The surface in question on D,D-heptose 1,7-bisphosphate phosphatase from Armatimonadota poses a mixed chemical problem. A helix carrying both acidic and basic side chains lies beside a strand whose backbone offers hydrogen bonds, with aromatic rings close by. A binder has to cover all this while compensating the polar groups it takes away from water.

The target sequence is: MRRALFLDRDGVLNVDISPYVPDLASFEVFPYTLDALKMFHEAGFEFYVVSNQQGVSLGITPAGELEKMSQRLQEIVRPHGFEFRRFYYATDLDEADHPWRKPKPGMILQAVEDFGISLEGALLIGDKWSDIVAAEAAGIPGYLVYSGVSSSRADWEGRCHPAGEFSNLLEAAHALAIA

The starting nanobody is: EVQLVESGGGLVQAGGSLRLFCAASGFTFSNSYMAWLRQAPGKRREWVADIISDGSKIYADSVKDRFTISRDNAKNTVSLQMNSLKPEDTAIYFCAREIVEVGPGAIVISLTFDYWGQGTQVTVSS

Co-folded model of the target and the binder:
């Protein structure tokens, strides 16, 4: 049985842009993302993207651009024999309090339902305190990377309980992508 | 019953053009995300282009600027205009429906397909 890896998108797989990545032209995948994902794949992980994308409801990021960004990520990994199983985007305004929007666990729980995922050995990697809280609420360990919104412990301390911290996804892979 | 029927394939010289058509039935076409994929002999199926319900178009890098996907919701058709064809474009081309869920405040993108046509052969001679 393969293990689930829940991935935030912005600041983990690709360069974060404030306030939102608006289009494919602005979507810059980190040069190490493929190498990190190859390590996780070889260690028996399957990939699920869980990302807050309020920019859709704000009119900043058209839904077609989310499709393009998802295809870009898929095109990067498929030649190497693996794929993202599904991309979950919480697109409502923060004020709507949608059950999918992190720090709520709704996107994680939806993936579990869709694929019958065992949470044994599952983990989340994110760049914000809200990612870690979503993981905690789903009952899985959350790991924080400093490649996006958070740059130090001051950005999350007291708000969540990361199971570990890394500079970026590749460093996380060196530590966590073990059979 | 969902049906997707491709047509318009044929033999063409390198540098030439072809237009493929896909007739769709058995589902609400105007809300669908539709795609063209292709499979060359001995290779795995490769994604070519998407067109989503609002008409937005997405292309694989290998065909960008040469191929144009379009849809006609009144006729339930998807088409693929293929220009500047290369021998490497030789393949069976498939029309497909993408599995997508769009709800209030939620978008799920699968990049997988639940229905396929029988395909239409495109052969590009050098």
């Amino acid at each position: 049985m393969r293990r689930a890896l829940f991935l935030d998108r912005d600041g983990v797989l690709n360069v974060d842009i404030s306030p939102y990545v608006p289009d494919l032209a602005s979507f810059e995948v980190f040069p190490y993302t493929l190498d990190a994902l190859k390590m996780f794949h070889e260690a028996g992980f399957e990939f699920y993207v869980v990302s807050n994308q309020q920019g859709v409801s704000l009119g900043i990021t058209p839904a077609g651009e989310l499709e393009k960004m998802s295809q870009r990520l898929q095109e990067i990994v498929r030649p190497h024999g693996f794929e993202f199983r599904r991309f979950y985007y919480a697109t409502d305004l923060d004020e709507a309090d949608h059950p999918w929007r992190k720090p709520k666990p709704g996107m994680i729980l939806q993936a579990v339902e869709d694929f019958g995922i065992s949470l044994e050995g599952a983990l989340l990697i994110g760049d914000k305190w809200s990612d870690i809280v979503a993981a905690e609420a789903a009952g899985i360990p959350g790991y924080l990377v400093y490649s996006g919104v958070s740059s130090s412990r001051a950005d999350w301390e007291g708000r969540c309980h990361p199971a570990g911290e890394f500079s970026n996804l590749l460093e996380a892979a060196h530590a966590l992508a073990i059979a | 019953e969902v049906q997707l029927v491709e047509s318009g394939g044929g033999l063409v010289q390198a540098g030439g053009s072809l237009r493929l058509f896909c007739a769709a039935s058995g589902f609400t076409f105007s809300n669908s995300y539709m795609a063209w994929l292709r499979q060359a002999p001995g290779k795995r199926r490769e994604w070519v282009a998407d067109i989503i319900s609002d008409g937005s178009k997405i292309y694989a890098d290998s065909v960008k600027d040469r191929f144009t996907i379009s849809r006609d919701n009144a006729k339930n058709t998807v088409s693929l205009q293929m220009n500047s064809l290369k021998p490497e474009d030789t393949a069976i081309y498939f029309c497909a429906r993408e599995i997508v869920e769009v709800g209030p405040g939620a978008i799920v993108i699968s990049l997988t397909f639940d229905y396929w046509g029988q395909g239409t052969q495109v052969t590009v001679s050098s």

All the structures and binding outcomes that follow are computed, and none has been measured. Residues are numbered sequentially along each chain, not by an antibody scheme, and every mutation is in the binder.

At the start, the binder's CDR3 loop runs along the strand, pairing its Gly105, Ile107 and Ile109 with the backbone of target Thr91, Tyr89 and Phe87. CDR1, CDR2 and the framework's Trp47 face the helix, around target Glu67, Lys68, Gln71 and Glu75. Each step is built on, and compared with, the best design so far: the incumbent.

## Step 1: Ser56 and Ile58

Mutating serine 56 to tyrosine and isoleucine 58 to glutamine gives a design that ranks lower. In the incumbent's CDR2, Ser56 grazes target Gly64 and Ile58 rests against target Lys68. The variant cannot be placed on the target with confidence, so its contacts offer no explanation.

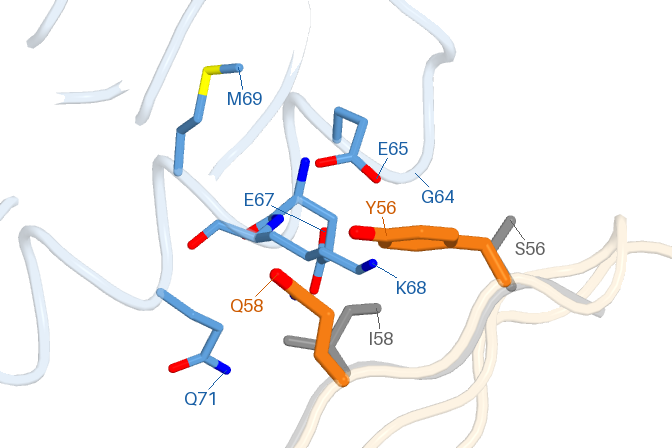
Isoleucine 58 to glutamine and serine 56 to tyrosine, overlaid on the earlier pose near target Gly64, Lys68 and Gln71, with old side chains gray, new ones orange and target residues blue. Each close-up shows one of several predicted models, with close polar atoms joined by dashes; the discussion ignores those that don't recur across predictions.

## Step 2: Ser53 and Glu98

With serine 53 to threonine and glutamate 98 to glycine, computed binding goes up sharply. Glu98 holds a negative charge near target Glu67, and glycine removes it. Thr53 hydrogen bonds to that same glutamate, where serine has no lasting contact, and binder Asp50 gains a salt bridge to target Arg78. Both the relieved repulsion and the new bonds plausibly help, though their shares cannot be separated. The two mutations carry forward.

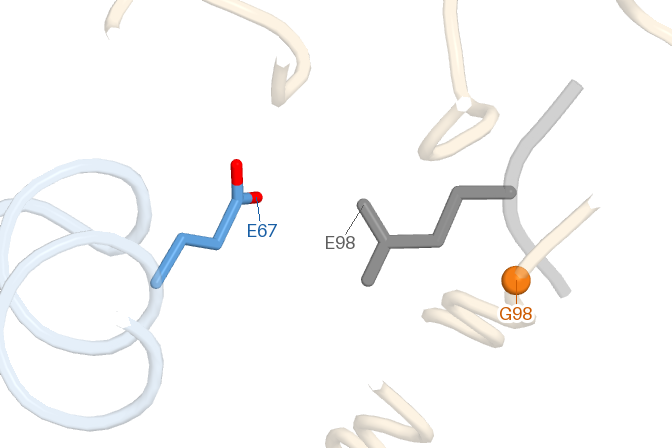
Glutamate 98 to glycine, beside target Glu67.

## Step 3: Ser56

Changing serine 56 to glycine is predicted to weaken binding greatly. The serine now lies against target Lys68, and its backbone hydrogen bonds to target Gln71. Glycine keeps neither contact. Since even the backbone bond goes, added flexibility may be unsettling this turn of CDR2.

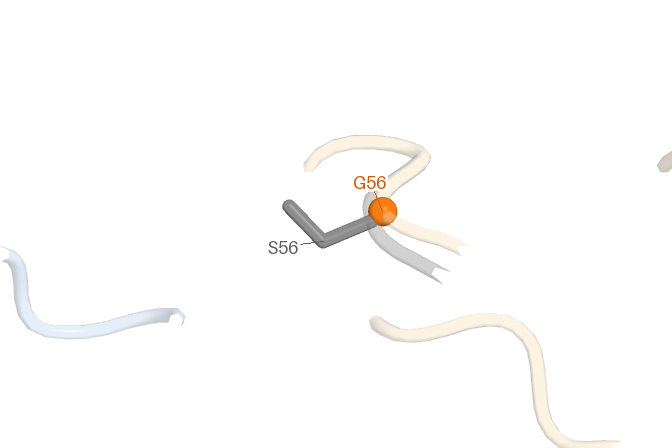
Serine 56 to glycine, with the old binder overlaid on the new pose and no target residue near enough to draw.

## Step 4: Lys57 and Ile99

The modelled interface improves with lysine 57 to alanine and isoleucine 99 to glutamate, making this the new incumbent. Position 57 only brushes target Gln71 before and after, while position 99 loses a faint contact with target Arg86. These contacts do not explain the gain.

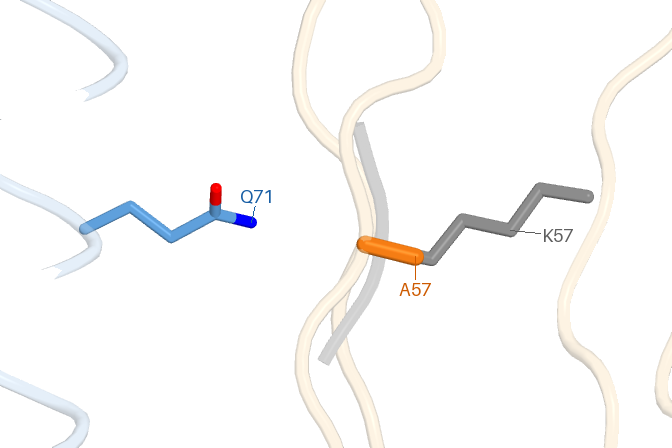
Lysine 57 to alanine, near target Gln71.

## Step 5: Thr112

Threonine 112 to aspartate leaves computed binding about level, and the incumbent stays. Threonine sits against target Glu83 and Arg85, whereas aspartate forms salt bridges with target Arg85 and Arg86. The attraction may only just repay the cost of stripping water from these charges, especially with an acidic neighbor.

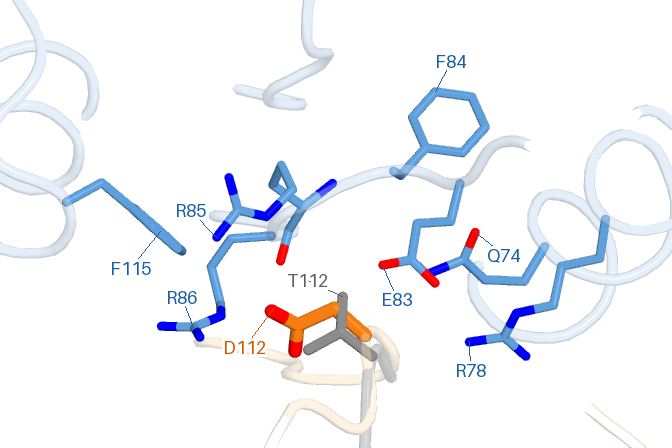
Threonine 112 to aspartate, among target Glu83, Arg85 and Arg86.

## Step 6: Tyr33 and Phe113

A variant pairing tyrosine 33 to glutamine with phenylalanine 113 to isoleucine ranks far lower. Tyr33 leans on target Glu67, which glutamine hardly reaches. Phe113 lies against target Arg78, while isoleucine finds no stable partner. Broad rings can cover the carbon-rich stems of charged side chains, and losing either ring could account for the drop.

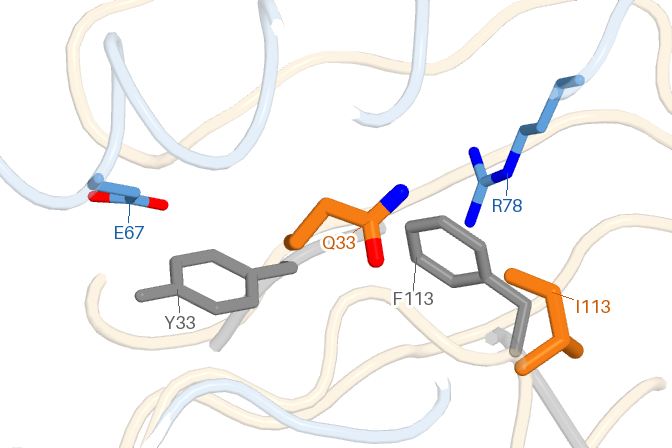
Tyrosine 33 to glutamine and phenylalanine 113 to isoleucine, with target Glu67 and Arg78.

## Step 7: Ile58

Computed binding goes down on changing isoleucine 58 to leucine. Both isomers contact target Gln71 and Glu75, so the partners alone give no reason. Isoleucine branches closer to the backbone, which may give a snugger fit or a steadier local conformation.

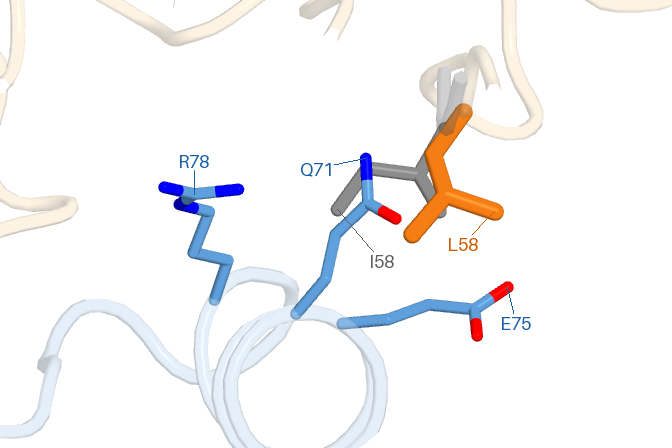
Isoleucine 58 to leucine, facing target Gln71, Glu75 and Arg78.

## Step 8: Tyr33

With tyrosine 33 to arginine, the modelled interface deteriorates badly. An arginine might be expected to pair with target Glu67, where the ring sits, but it hydrogen bonds to target Gln71 instead. Binder Ile52 and Ser56 lose contacts with that glutamine, and binder Asp50 loses its bridge to target Arg78. The long, charged side chain seems to disturb its neighbors without replacing the ring's packing.

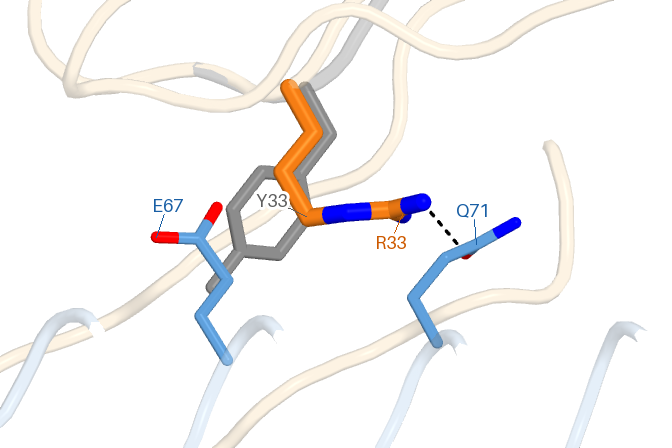
Tyrosine 33 to arginine, with target Glu67 and Gln71.

## Step 9: Asp54 and Ile58

Together, aspartate 54 to tryptophan and isoleucine 58 to asparagine are predicted to weaken binding substantially. Asp54's salt bridge to target Lys68 gives way to a ring that merely skims target Gly64 and Glu67. Asn58 still meets target Gln71 and Glu75, but has less nonpolar surface to offer. Binder Ile52 also loses its hold on target Glu67 and Lys68, suggesting a wider loosening of CDR2.

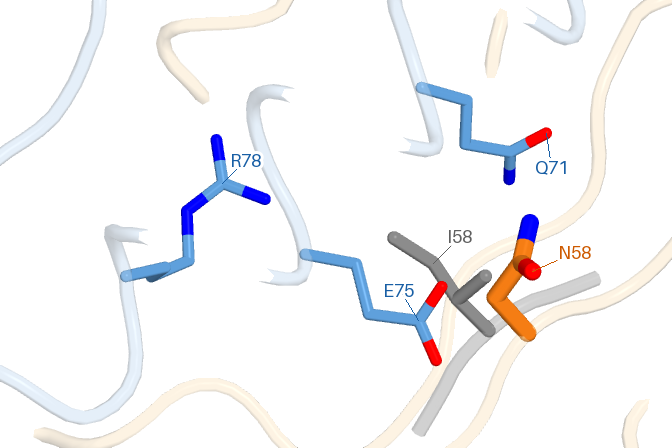
Isoleucine 58 to asparagine, facing target Gln71, Glu75 and Arg78.

## Step 10: Ile51

Isoleucine 51 to asparagine ranks higher and joins the incumbent. Isoleucine makes only glancing contact with target Gln71, and asparagine has no steady partner, so the effect is probably indirect. In the binder's framework, Trp47 settles against target Gln71 and Glu75, and Arg44 reaches target Gly81. The salt bridges from binder Asp50 and Asp54 disappear, so the nanobody may be trading them for better packing.

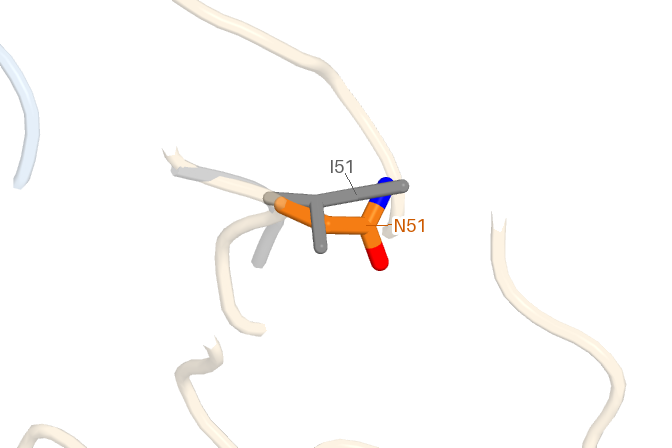
Isoleucine 51 to asparagine, with the old binder overlaid on the new pose and no target residue within drawing range.

## Step 11: Asp50

Mutating aspartate 50 to proline sends computed binding far down. Proline still touches target Gln71 but cannot reproduce aspartate's hydrogen bond to it, and binder Tyr33 comes off target Glu67. Proline also lacks a backbone NH, so it may distort the strand leading into CDR2.

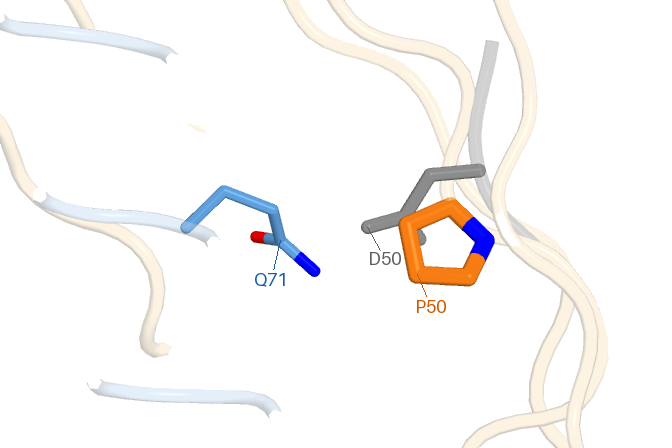
Aspartate 50 to proline near target Gln71, with the old binder overlaid on the new pose.

## Step 12: Phe113

The design with phenylalanine 113 to threonine ranks much lower. The ring's contact with target Arg78 is replaced by a marginal one with target Glu83. This time position 113 changes alone, which supports the idea that the flat arginine side chain favors a large aromatic partner.

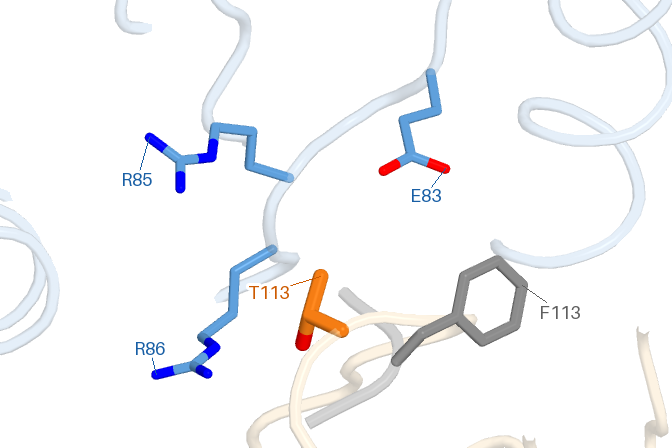
Phenylalanine 113 to threonine near target Glu83, Arg85 and Arg86, with the old binder overlaid on the new pose.

## Step 13: Asn51 and Ser110

Combining asparagine 51 to isoleucine with serine 110 to aspartate is predicted to weaken binding. Position 110 exchanges a hydrogen bond to target Arg86 for a salt bridge, but the framework contacts gained in step 10 vanish. Undoing that step may explain the loss, and the aspartate's own effect is not isolated.

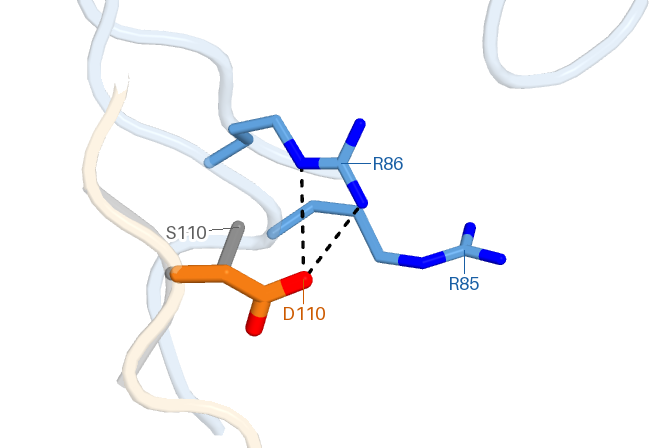
Serine 110 to aspartate, beside target Arg85 and Arg86.

## Step 14: Ile58 and Ser110

The modelled interface deteriorates severely with isoleucine 58 to phenylalanine and serine 110 to aspartate. Phe58 keeps isoleucine's partners, target Lys68 and Gln71, and adds target Glu75. Asp110 replaces serine's hydrogen bond with bridges to target Arg85 and Arg86. Yet binder Arg44, Trp47 and Ile52 all lose contacts. The bulkier ring may shift the binder on the helix, though either mutation could be responsible.

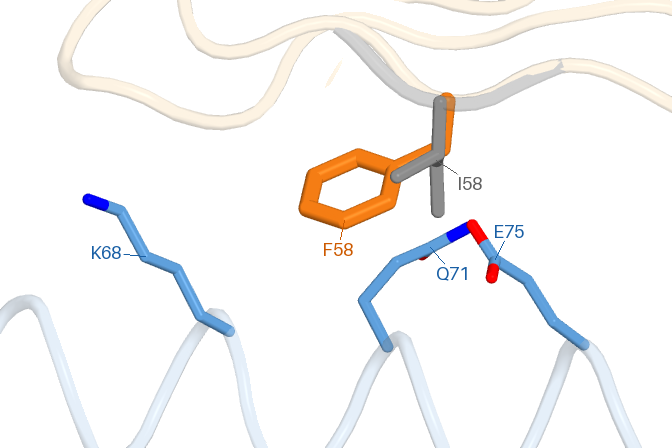
Isoleucine 58 to phenylalanine near target Lys68, Gln71 and Glu75, with the old binder overlaid on the new pose.

## Step 15: Ile52 and Ala106

After isoleucine 52 to asparagine and alanine 106 to tyrosine, computed binding goes down steeply. Ile52 nestles among target Gly64, Glu67 and Lys68, whereas asparagine leaves them to hydrogen bond with target Glu75. Tyr106 preserves alanine's contacts with target Thr91 and Trp100. Lost packing at position 52 looks the likelier cause, but the tyrosine's bulk cannot be ruled out.

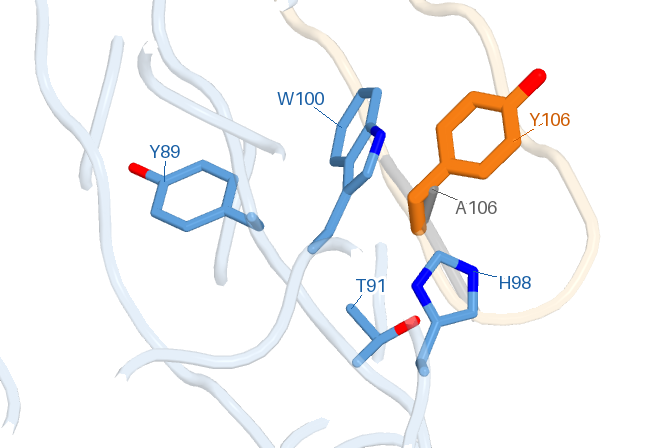
Alanine 106 to tyrosine, among target Tyr89, Thr91, His98 and Trp100.

## Step 16: Ser110 and Leu111

Serine 110 to alanine plus leucine 111 to glycine ranks far lower. Alanine gives up the hydrogen bond to target Arg86. Glycine retains backbone bonds to target Gln74 and Arg78 and adds another to target Arg85, but leucine's packing against target Ser70 and Gln71 is gone. Backbone bonding apparently cannot make up for the side-chain losses.

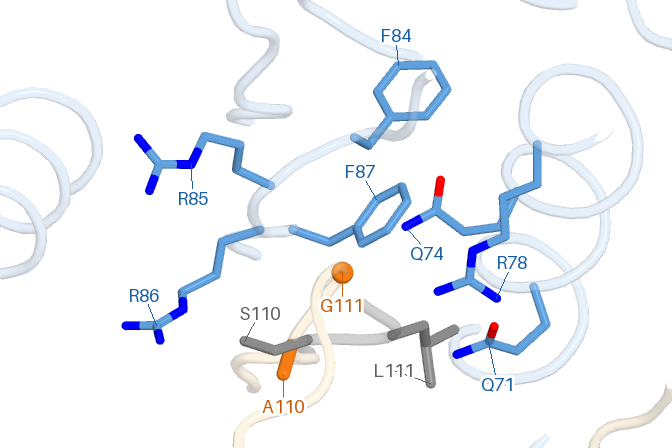
Leucine 111 to glycine and serine 110 to alanine, near target Gln71, Gln74, Arg78, Arg85 and Arg86.

## Step 17: Gly105

Glycine 105 to asparagine makes little difference to predicted binding and is not kept. Asparagine maintains the backbone bonds to target Thr91 and adds contacts with target Asp92 and His98. Meanwhile, binder Pro104 loses its bond to that histidine and binder Ile109 leaves target Leu66, so gains and losses may cancel.

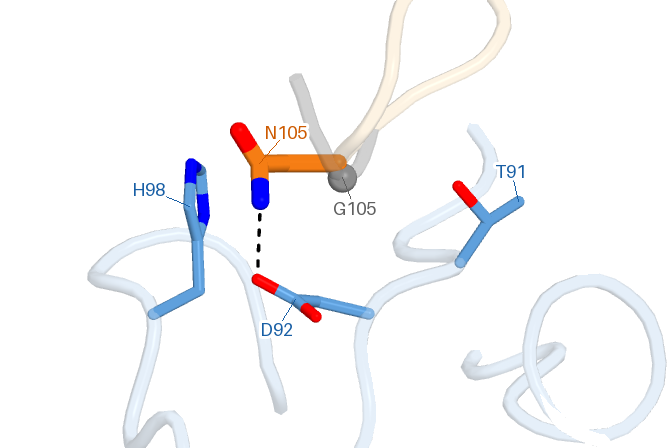
Glycine 105 to asparagine, beside target Thr91, Asp92 and His98.

## Step 18: Thr53 and Thr112

With threonine 53 to serine and threonine 112 to aspartate, computed binding goes down. Serine keeps the hydrogen bonds to target Glu67 but, lacking a methyl group, no longer presses against it. Asp112 loses threonine's packing with target Glu83 and Arg85 and sits near the former's negative charge, without the salt bridges of step 5. Either change could contribute.

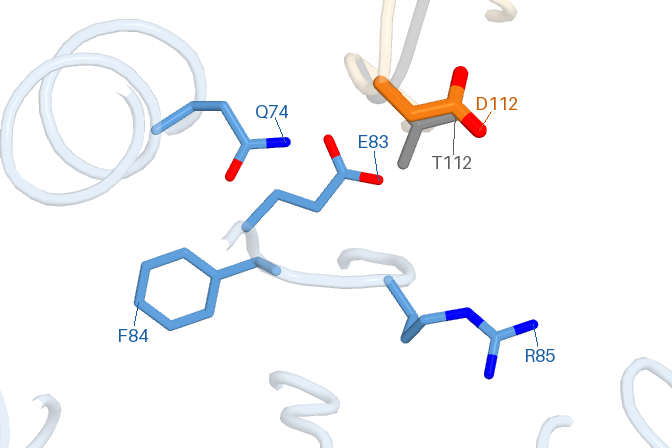
Threonine 112 to aspartate, near target Gln74, Glu83, Phe84 and Arg85.

## What the predictions favor

The best design overall comes from step 10. It ranks far higher than the start, and its interface is predicted with confidence. It carries isoleucine 51 to asparagine, serine 53 to threonine, lysine 57 to alanine, glutamate 98 to glycine and isoleucine 99 to glutamate.

Its sequence is: EVQLVESGGGLVQAGGSLRLFCAASGFTFSNSYMAWLRQAPGKRREWVADNITDGSAIYADSVKDRFTISRDNAKNTVSLQMNSLKPEDTAIYFCARGEVEVGPGAIVISLTFDYWGQGTQVTVSS

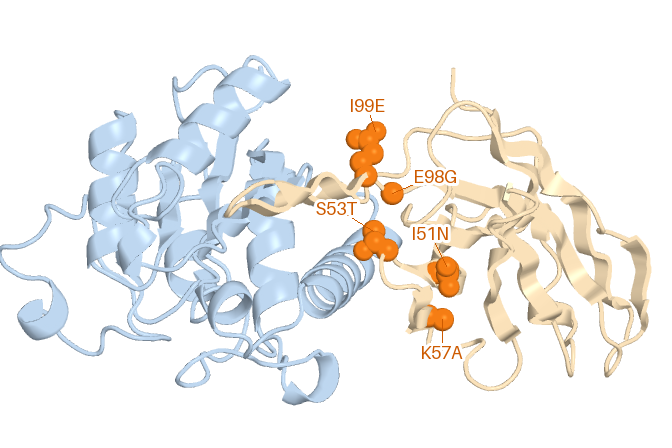
The final complex, with the target pale blue, the binder pale orange and side chains that differ from the start as orange spheres.

Along the target's strand, the modelled interface rests on CDR3 residues 105 to 109, which combine backbone pairing with nonpolar packing, although Ile107, Val108 and Ile109 are never varied. Further along that loop, the predictions favor an aromatic ring at 113 against target Arg78. They also favor binder Ser110 and Leu111, on the evidence of paired mutations only.

On the helix, they favor surrounding target Glu67 with uncharged binder residues: tyrosine at 33, isoleucine at 52, threonine at 53 and no acid at 98, with the last three judged only in pairs. Near target Lys68 and Gln71, they prefer the binder's hydrogen-bonding Asp50, small Ser56 and branched Ile58, with Asn51 apparently helping indirectly.

The changes to avoid in the binder are proline at 50, glycine at 56, reshaping Ile58 and removing the rings at 33 or 113. Nor is a nearby opposite charge reason enough to add a charged residue: no variant with arginine at 33 or aspartate at 110 or 112 ranks higher. For all the charge on this surface, the predictions favor close packing and well-placed hydrogen bonds over extra salt bridges.